Student: The target is a NUDIX domain-containing protein from Bacillota, or possibly one domain of it: MIKAIIIRNEKILLGKRNGTYQGKWCIPCGYVEWGEDVYDAVKRELLEETGLIIEPLDVYTVLSNFHNEEQHTVGIWFMAKEGGGELLVGDDLKEVRFFSFDDLPELAFPTDRVVLKRLKEDKLIC

The starting binder is an antibody Fv: VH: QVQLVQSGAEVKKPGSSVKVSCKASGYPSPDLRISWVRQAPGQGLEYLGYIRTMFGTINYNDKFKGRVTITADKSTSTAYMELSSLRSEDTAVYYCARVIYRRGRPPNVVWGQGTMVTVSS VL: DVVMTQSPLSLPVTLGQPASISCRSSQSFLSSNILNYFYWFQQRPGQSPRRLIYKASNRASGVPDRFSGSGSGTDFTLKISRVEAEDVGVYYCMQNLRRQYTFGQGTKLEIK

Here is the predicted structure of the unmutated complex.
Amino acid sequence: MIKAIIIRNEKILLGKRNGTYQGKWCIPCGYVEWGEDVYDAVKRELLEETGLIIEPLDVYTVLSNFHNEEQHTVGIWFMAKEGGGELLVGDDLKEVRFFSFDDLPELAFPTDRVVLKRLKEDKLIC
Amino acid sequence: QVQLVQSGAEVKKPGSSVKVSCKASGYPSPDLRISWVRQAPGQGLEYLGYIRTMFGTINYNDKFKGRVTITADKSTSTAYMELSSLRSEDTAVYYCARVIYRRGRPPNVVWGQGTMVTVSS
Amino acid sequence: DVVMTQSPLSLPVTLGQPASISCRSSQSFLSSNILNYFYWFQQRPGQSPRRLIYKASNRASGVPDRFSGSGSGTDFTLKISRVEAEDVGVYYCMQNLRRQYTFGQGTKLEIK
């Protein structure tokens, strides 16, 4: 599971899910395809799901996801920088929006909450 | 190499339904992503819908007004497209397609061989 | 919804002469990343579509160098410098940004 942290004016980009965990919000995410480089996968998933063209930066953190008992995954959260594009949802998300920490919506994944709290503590979001 | 193999040609009566299969082989992926497209004789290519199994998402072209149903079986890497209430204008070759991503290469679109569906009155 | 508009829809050409096909898209393809989702396809009679040009200007493997693509933004062109008999078929521009495929109407290339 690869994920991209996009920050604009101290707010983080979240997506409202359309399929599994429908109606709950997540840090935009996806999977690495067979034979695909991880950085290319992050760029691809963000473009396809949010319309944004991004440059992945350093890995912010790595966490284990145990919330689905039938599928345990490793999450990799990349810091990322916007390089263009237009916010427009793909098929997997109903909506994309920037949130401050104090106005966070209902989250789909407990590990995203850990990351968001750390981003607040690091003063990267309000 | 990734290949998409479709079920064989079908002849159907108006008002019935058809279910076309598309089996992905080569590089199995837990995230089965399949698009469906058709082409009537002498006509252009027309998008029907899309499925992505890992996110549980399905998208349909509104033109078909609920007549198309797309499903998948992850255990066999097979997608299905079912078209109901068939009409003579549904006579077409039905294709499945998938985008393939590789390190250092641009995305490639791989097509199935096509399935001829004939709706005869 | 993205709309792809091709012209001409019918293109009779004399063997050995050039041919040119235009595609206009309602979606802008200004960035290299977005251009990855713009294609030209060739479909010979009775065959599946074959990828001809990807990323607006790059020839797919096995495509002769008489084929070239150009354009960015909303306007794209496919050119054949010298038409050969084997080039008969229908040519489509296509985009699949956000996984929804959109095709131009097709341009039927025929030998006069």

Which site are we looking at?

Tutor: The target's helix from Lys43 to Thr50, with nearby strands and loops, including those around Glu33 and Asp91. Numbering is sequential along each chain, and binder residues carry a VH or VL label. All structures here come from models, and their effects on binding are predicted, not measured.

Student: What does VH R103P, in CDR-H3, do?

Tutor: It is predicted to impair binding. Neither this candidate nor the start can be placed reliably on the target, so contacts cannot explain why.

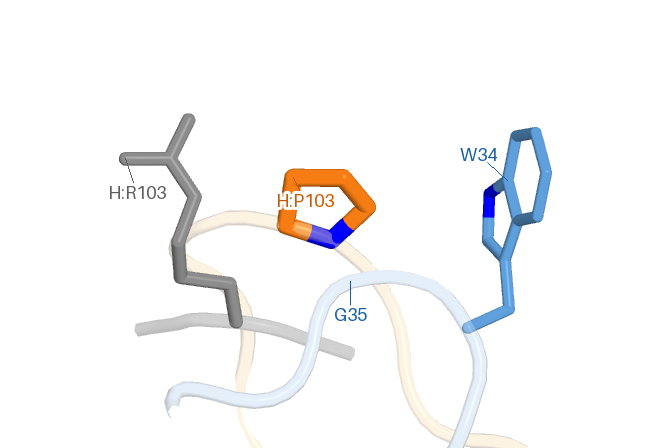
VH R103P near target Trp34 and Gly35, with the old binder laid onto the new pose, the old side chain gray, the new one orange and target residues blue. Throughout, dashed lines are the polar contacts of just the one model drawn; the text goes by what most predictions agree on, which may be fewer bonds.

Student: And VL L97E, in CDR-L3?

Tutor: It comes out behind the start in the prediction. A hydrophobic side chain becomes acidic, but the pose remains too uncertain to interpret.

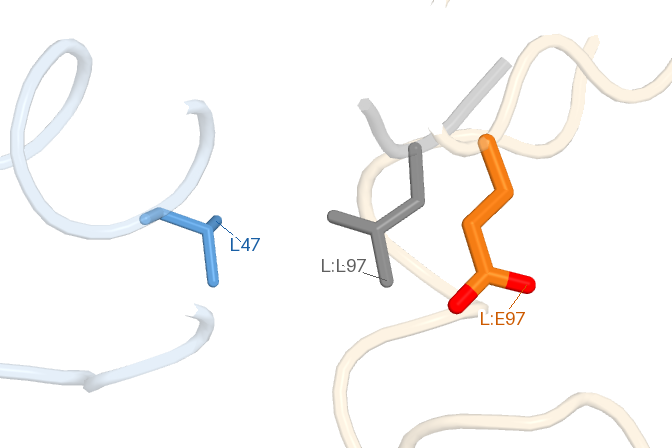
VL L97E beside target Leu47.

Student: What about VH T57R, in CDR-H2?

Tutor: That is expected to reduce affinity, again without a dependable pose to explain it. The start remains the best design so far.

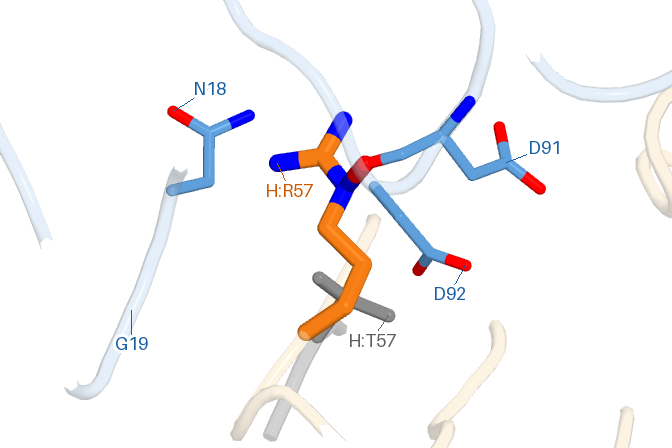
VH T57R with target Asn18, Gly19, Asp91 and Asp92.

Student: How does VL N33D, in CDR-L1, fare?

Tutor: It is predicted to improve binding and is carried forward. The complex now has a credible pose, in which the aspartate forms a salt bridge with target Lys43 and rests against Ile53. Neutral asparagine cannot make that charge pair, which may explain the gain.

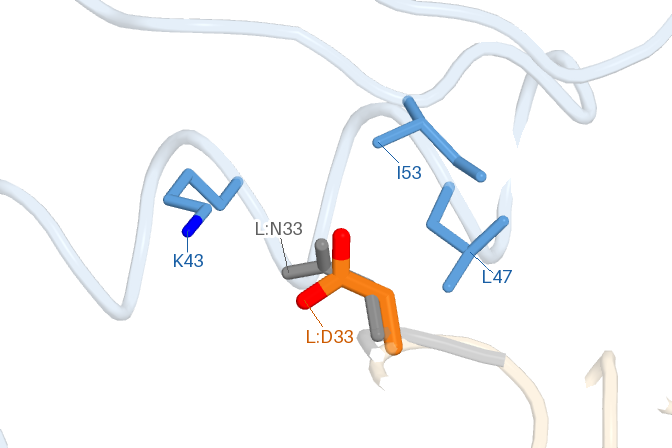
VL N33D with target Lys43, Leu47 and Ile53.

Student: Suppose we add VH Y101I in CDR-H3 and VL S31V in CDR-L1 together.

Tutor: The pair is predicted to destabilize the complex greatly. Beforehand, VH Tyr101 lies against target Glu33, Glu36 and Arg44 and hydrogen-bonds to Glu48, while VL Ser31 only grazes Ile53. Afterward, no reliable pose remains. Losing the tyrosine seems the likelier cause, but this candidate cannot separate the two.

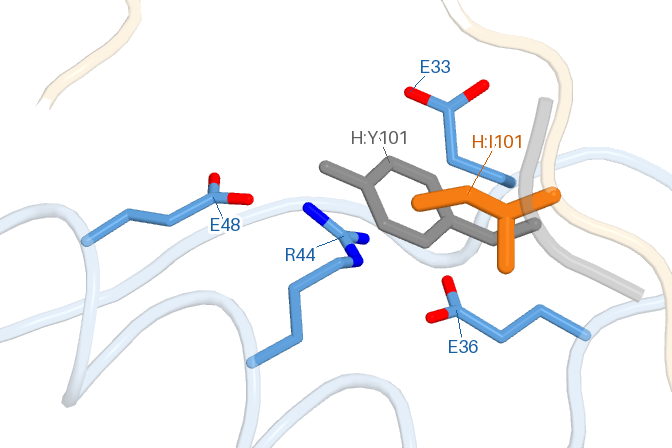
VH Y101I with target Glu33, Glu36, Arg44 and Glu48.

Student: What happens with VL R98N, in CDR-L3?

Tutor: It is predicted to diminish binding. Arginine lies along target Leu88 and Gly90, whereas asparagine just brushes Asp91, probably lacking the reach to cover that loop. VH Tyr27 also loses its hydrogen bond to target Glu33.

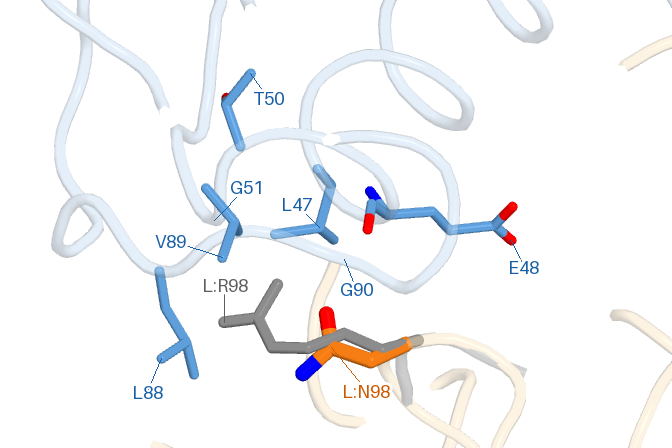
VL R98N with target residues including Glu48, Leu88 and Gly90.

Student: And next door, VL R99E?

Tutor: It is expected to reduce affinity sharply. The arginine, although near target Arg44, makes salt bridges with Glu45, Glu48, Glu49 and Asp92. With glutamate the pose becomes uncertain, plausibly because that acidic cluster repels another negative charge.

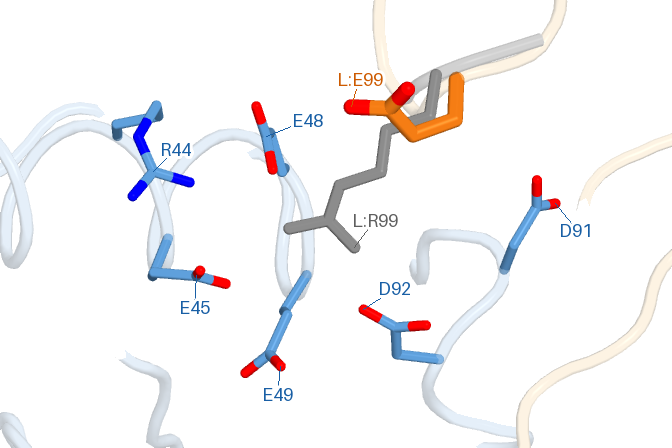
VL R99E with target Arg44, Glu45, Glu48, Glu49, Asp91 and Asp92.

Student: How about VH P28F in CDR-H1 with VL Y37M in CDR-L1?

Tutor: That candidate comes out far behind in the prediction. In the best design so far, VH Pro28 sits against target Trp34, and VL Tyr37 contacts Leu47 and Glu48, hydrogen-bonding to the latter. The candidate has no trustworthy pose, and either substitution could be responsible.

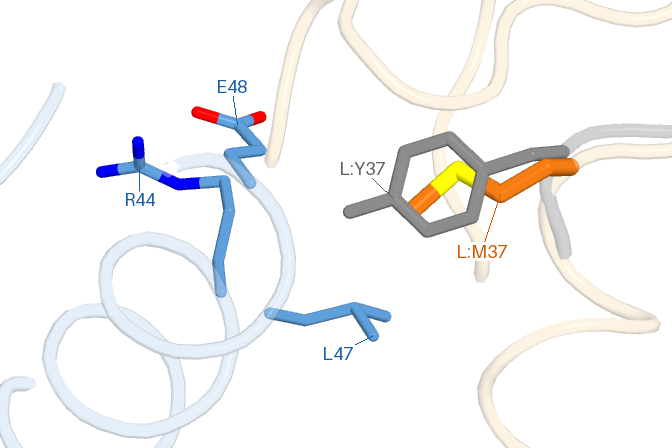
VL Y37M with target Arg44, Leu47 and Glu48.

Student: What does VL Y37V do alone?

Tutor: It is predicted to impair binding severely, and the pose is again unresolved. Valine has neither the ring nor the hydroxyl, which suggests that tyrosine's reach to the target helix and its bond to Glu48 matter.

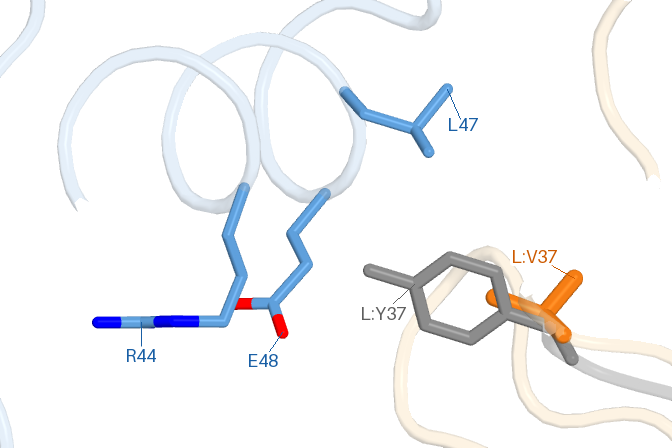
VL Y37V with target Arg44, Leu47 and Glu48.

Student: What about VH R33K, in CDR-H1?

Tutor: It is predicted to boost binding and joins VL N33D in the best design so far. Arginine forms salt bridges with target Glu33 and Glu48; lysine keeps only the first, and both sit near the positive Arg44. The hydrogen bond from VH Tyr27 to target Glu33 also disappears, so the contacts do not explain the gain.

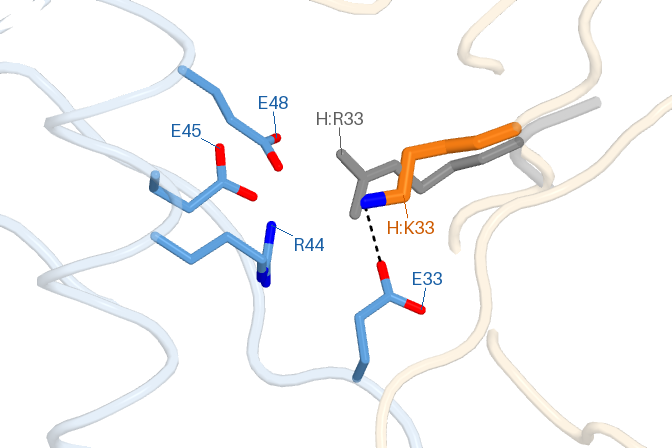
VH R33K with target Glu33, Arg44, Glu45 and Glu48.

Student: And VH M54G, in CDR-H2, combined with VH R103P?

Tutor: Together they are expected to enhance affinity greatly, and both are kept. VH Met54 rests on target Tyr31 and Gln71, while glycine only skims Thr20 and Tyr31. VH Arg103 contacts target Asp37 and shares a backbone hydrogen bond with Gly35, while proline simply sits against Gly35.

Elsewhere, VH Pro30 and VH Asp31 settle against target Tyr31, VH Tyr50 gains a hydrogen bond to Asp91, and VL Arg99 is no longer close to the like-charged Arg44. The VH Arg98 salt bridge to target Glu33 and the VH Tyr101 hydrogen bond to Glu48 are lost. Smaller side chains may let the loops reseat, but neither substitution earns the credit alone: the proline's earlier setback comes from a different background.

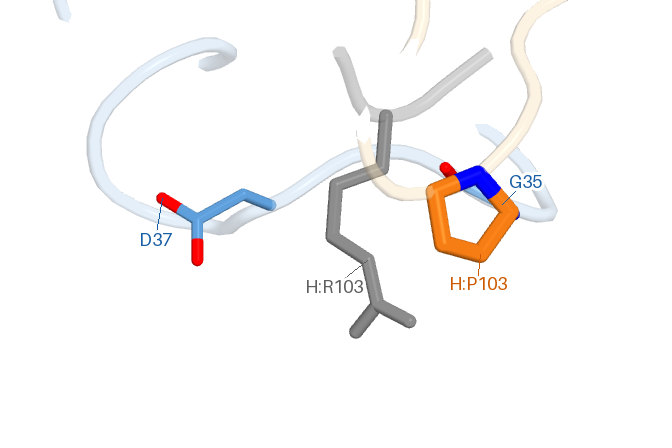
VH R103P with target Gly35 and Asp37.

Student: How does VL Q100R, in CDR-L3, compare?

Tutor: It is predicted to stabilize the complex and is carried forward. Glutamine's hydrogen bond to target Asp91 gives way to a salt bridge, and VL Arg98 gains contact with Gly90. A positive charge probably suits this acidic loop better.

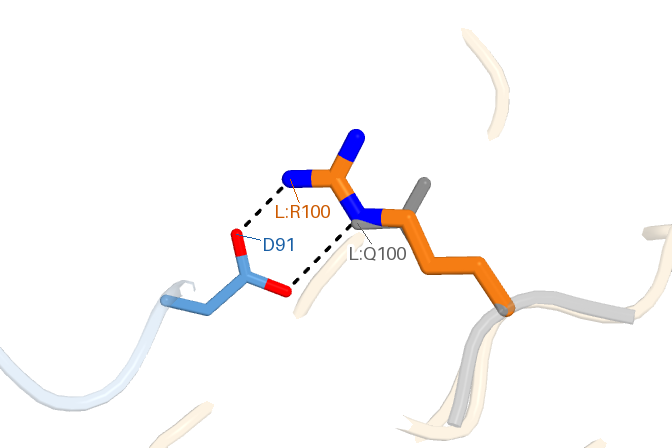
VL Q100R beside target Asp91.

Student: What about VL L97T?

Tutor: It comes out about level in the prediction, so leucine stays. Leucine leans on target Leu47, whereas threonine scarcely reaches Glu48. VL Arg99 gains a salt bridge to target Glu45 and contact with Glu48, while VL Arg98 loses its packing against Glu48 and Gly90. These shifts may cancel.

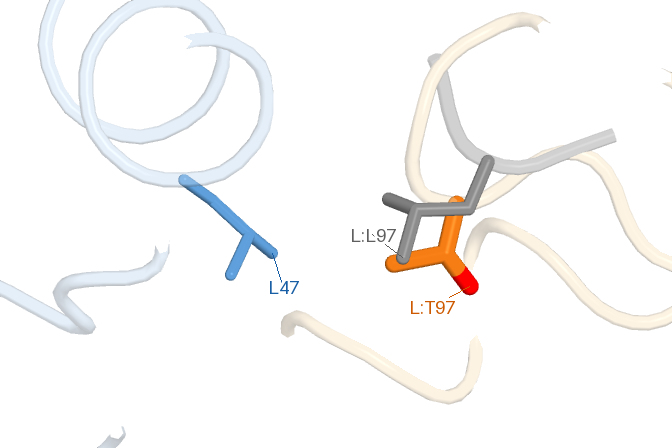
VL L97T beside target Leu47.

Student: And VL Y37I?

Tutor: It is predicted to diminish binding. Tyrosine touches and hydrogen-bonds to target Glu48, but isoleucine makes no lasting contact, and VH Thr57 loses its packing against Asp91. As with valine, hydrophobicity alone appears insufficient here.

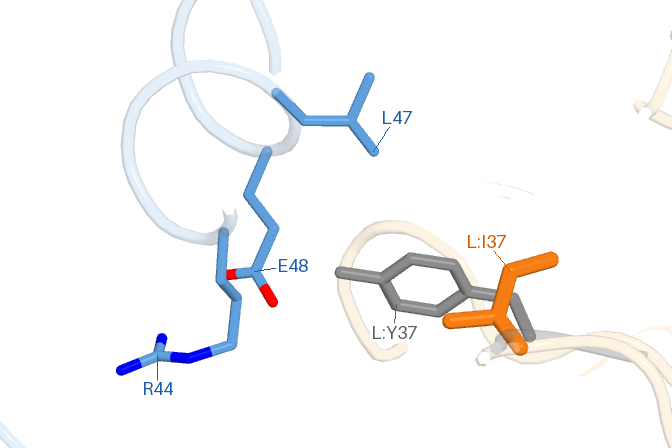
VL Y37I with target Arg44, Leu47 and Glu48.

Student: What does VH Y101K do?

Tutor: It is expected to reduce affinity. Tyrosine spans target Glu33, Glu36 and Arg44; lysine keeps contact with Glu36 and adds a salt bridge there, but brings positive charge near Arg44. VL Arg99 also nears Arg44 while gaining contacts with Glu45 and Glu48, VH Arg52 loses its bridge to Glu49, and VL Arg98 leaves Gly90. A broad, neutral ring seems to suit this patch of mixed charges better.

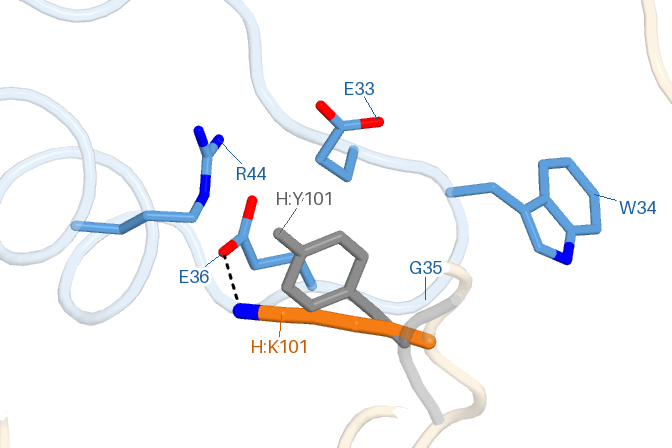
VH Y101K with target Glu33, Trp34, Gly35, Glu36 and Arg44.

Student: Which design is best overall?

Tutor: The one carrying VH R33K, M54G and R103P with VL N33D and Q100R, which comes out far ahead of the start in the prediction and has a confidently modelled interface: VH: QVQLVQSGAEVKKPGSSVKVSCKASGYPSPDLKISWVRQAPGQGLEYLGYIRTGFGTINYNDKFKGRVTITADKSTSTAYMELSSLRSEDTAVYYCARVIYRPGRPPNVVWGQGTMVTVSS VL: DVVMTQSPLSLPVTLGQPASISCRSSQSFLSSDILNYFYWFQQRPGQSPRRLIYKASNRASGVPDRFSGSGSGTDFTLKISRVEAEDVGVYYCMQNLRRRYTFGQGTKLEIK

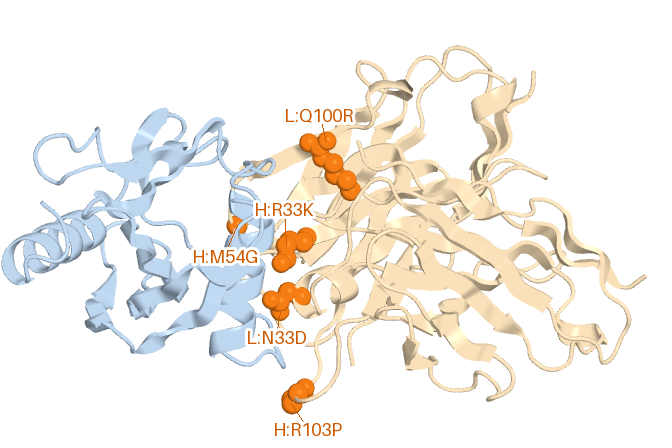
The whole final complex, with the target pale blue, the binder pale orange and side chains that differ from the start as orange spheres.

Student: So what does this target want from a binder?

Tutor: The predictions favor positive side chains facing its acids: VH Lys33 at Glu33, VH Arg52 at Glu45, Glu49 and Asp92, VL Arg99 at Glu48 and Asp92, and VL Arg100 at Asp91. Target Lys43 takes the opposite charge, from VL Asp33.

They also favor tyrosines at VL 37 and VH 101 against the helix and its neighboring loop, a long arginine at VL 98, and VH Gly54 together with VH Pro103. In the model, VH Phe55 adds aromatic packing around target Tyr31, and VL Ile34 covers Leu47 and Ile53, though no candidate tests either.

They disfavor glutamate at VL 97 or VL 99, aliphatic replacements for VL Tyr37, lysine at VH 101 and, at least in the starting design, arginine at VH 57. A new salt bridge may not repay the packing it displaces, especially with a like charge nearby.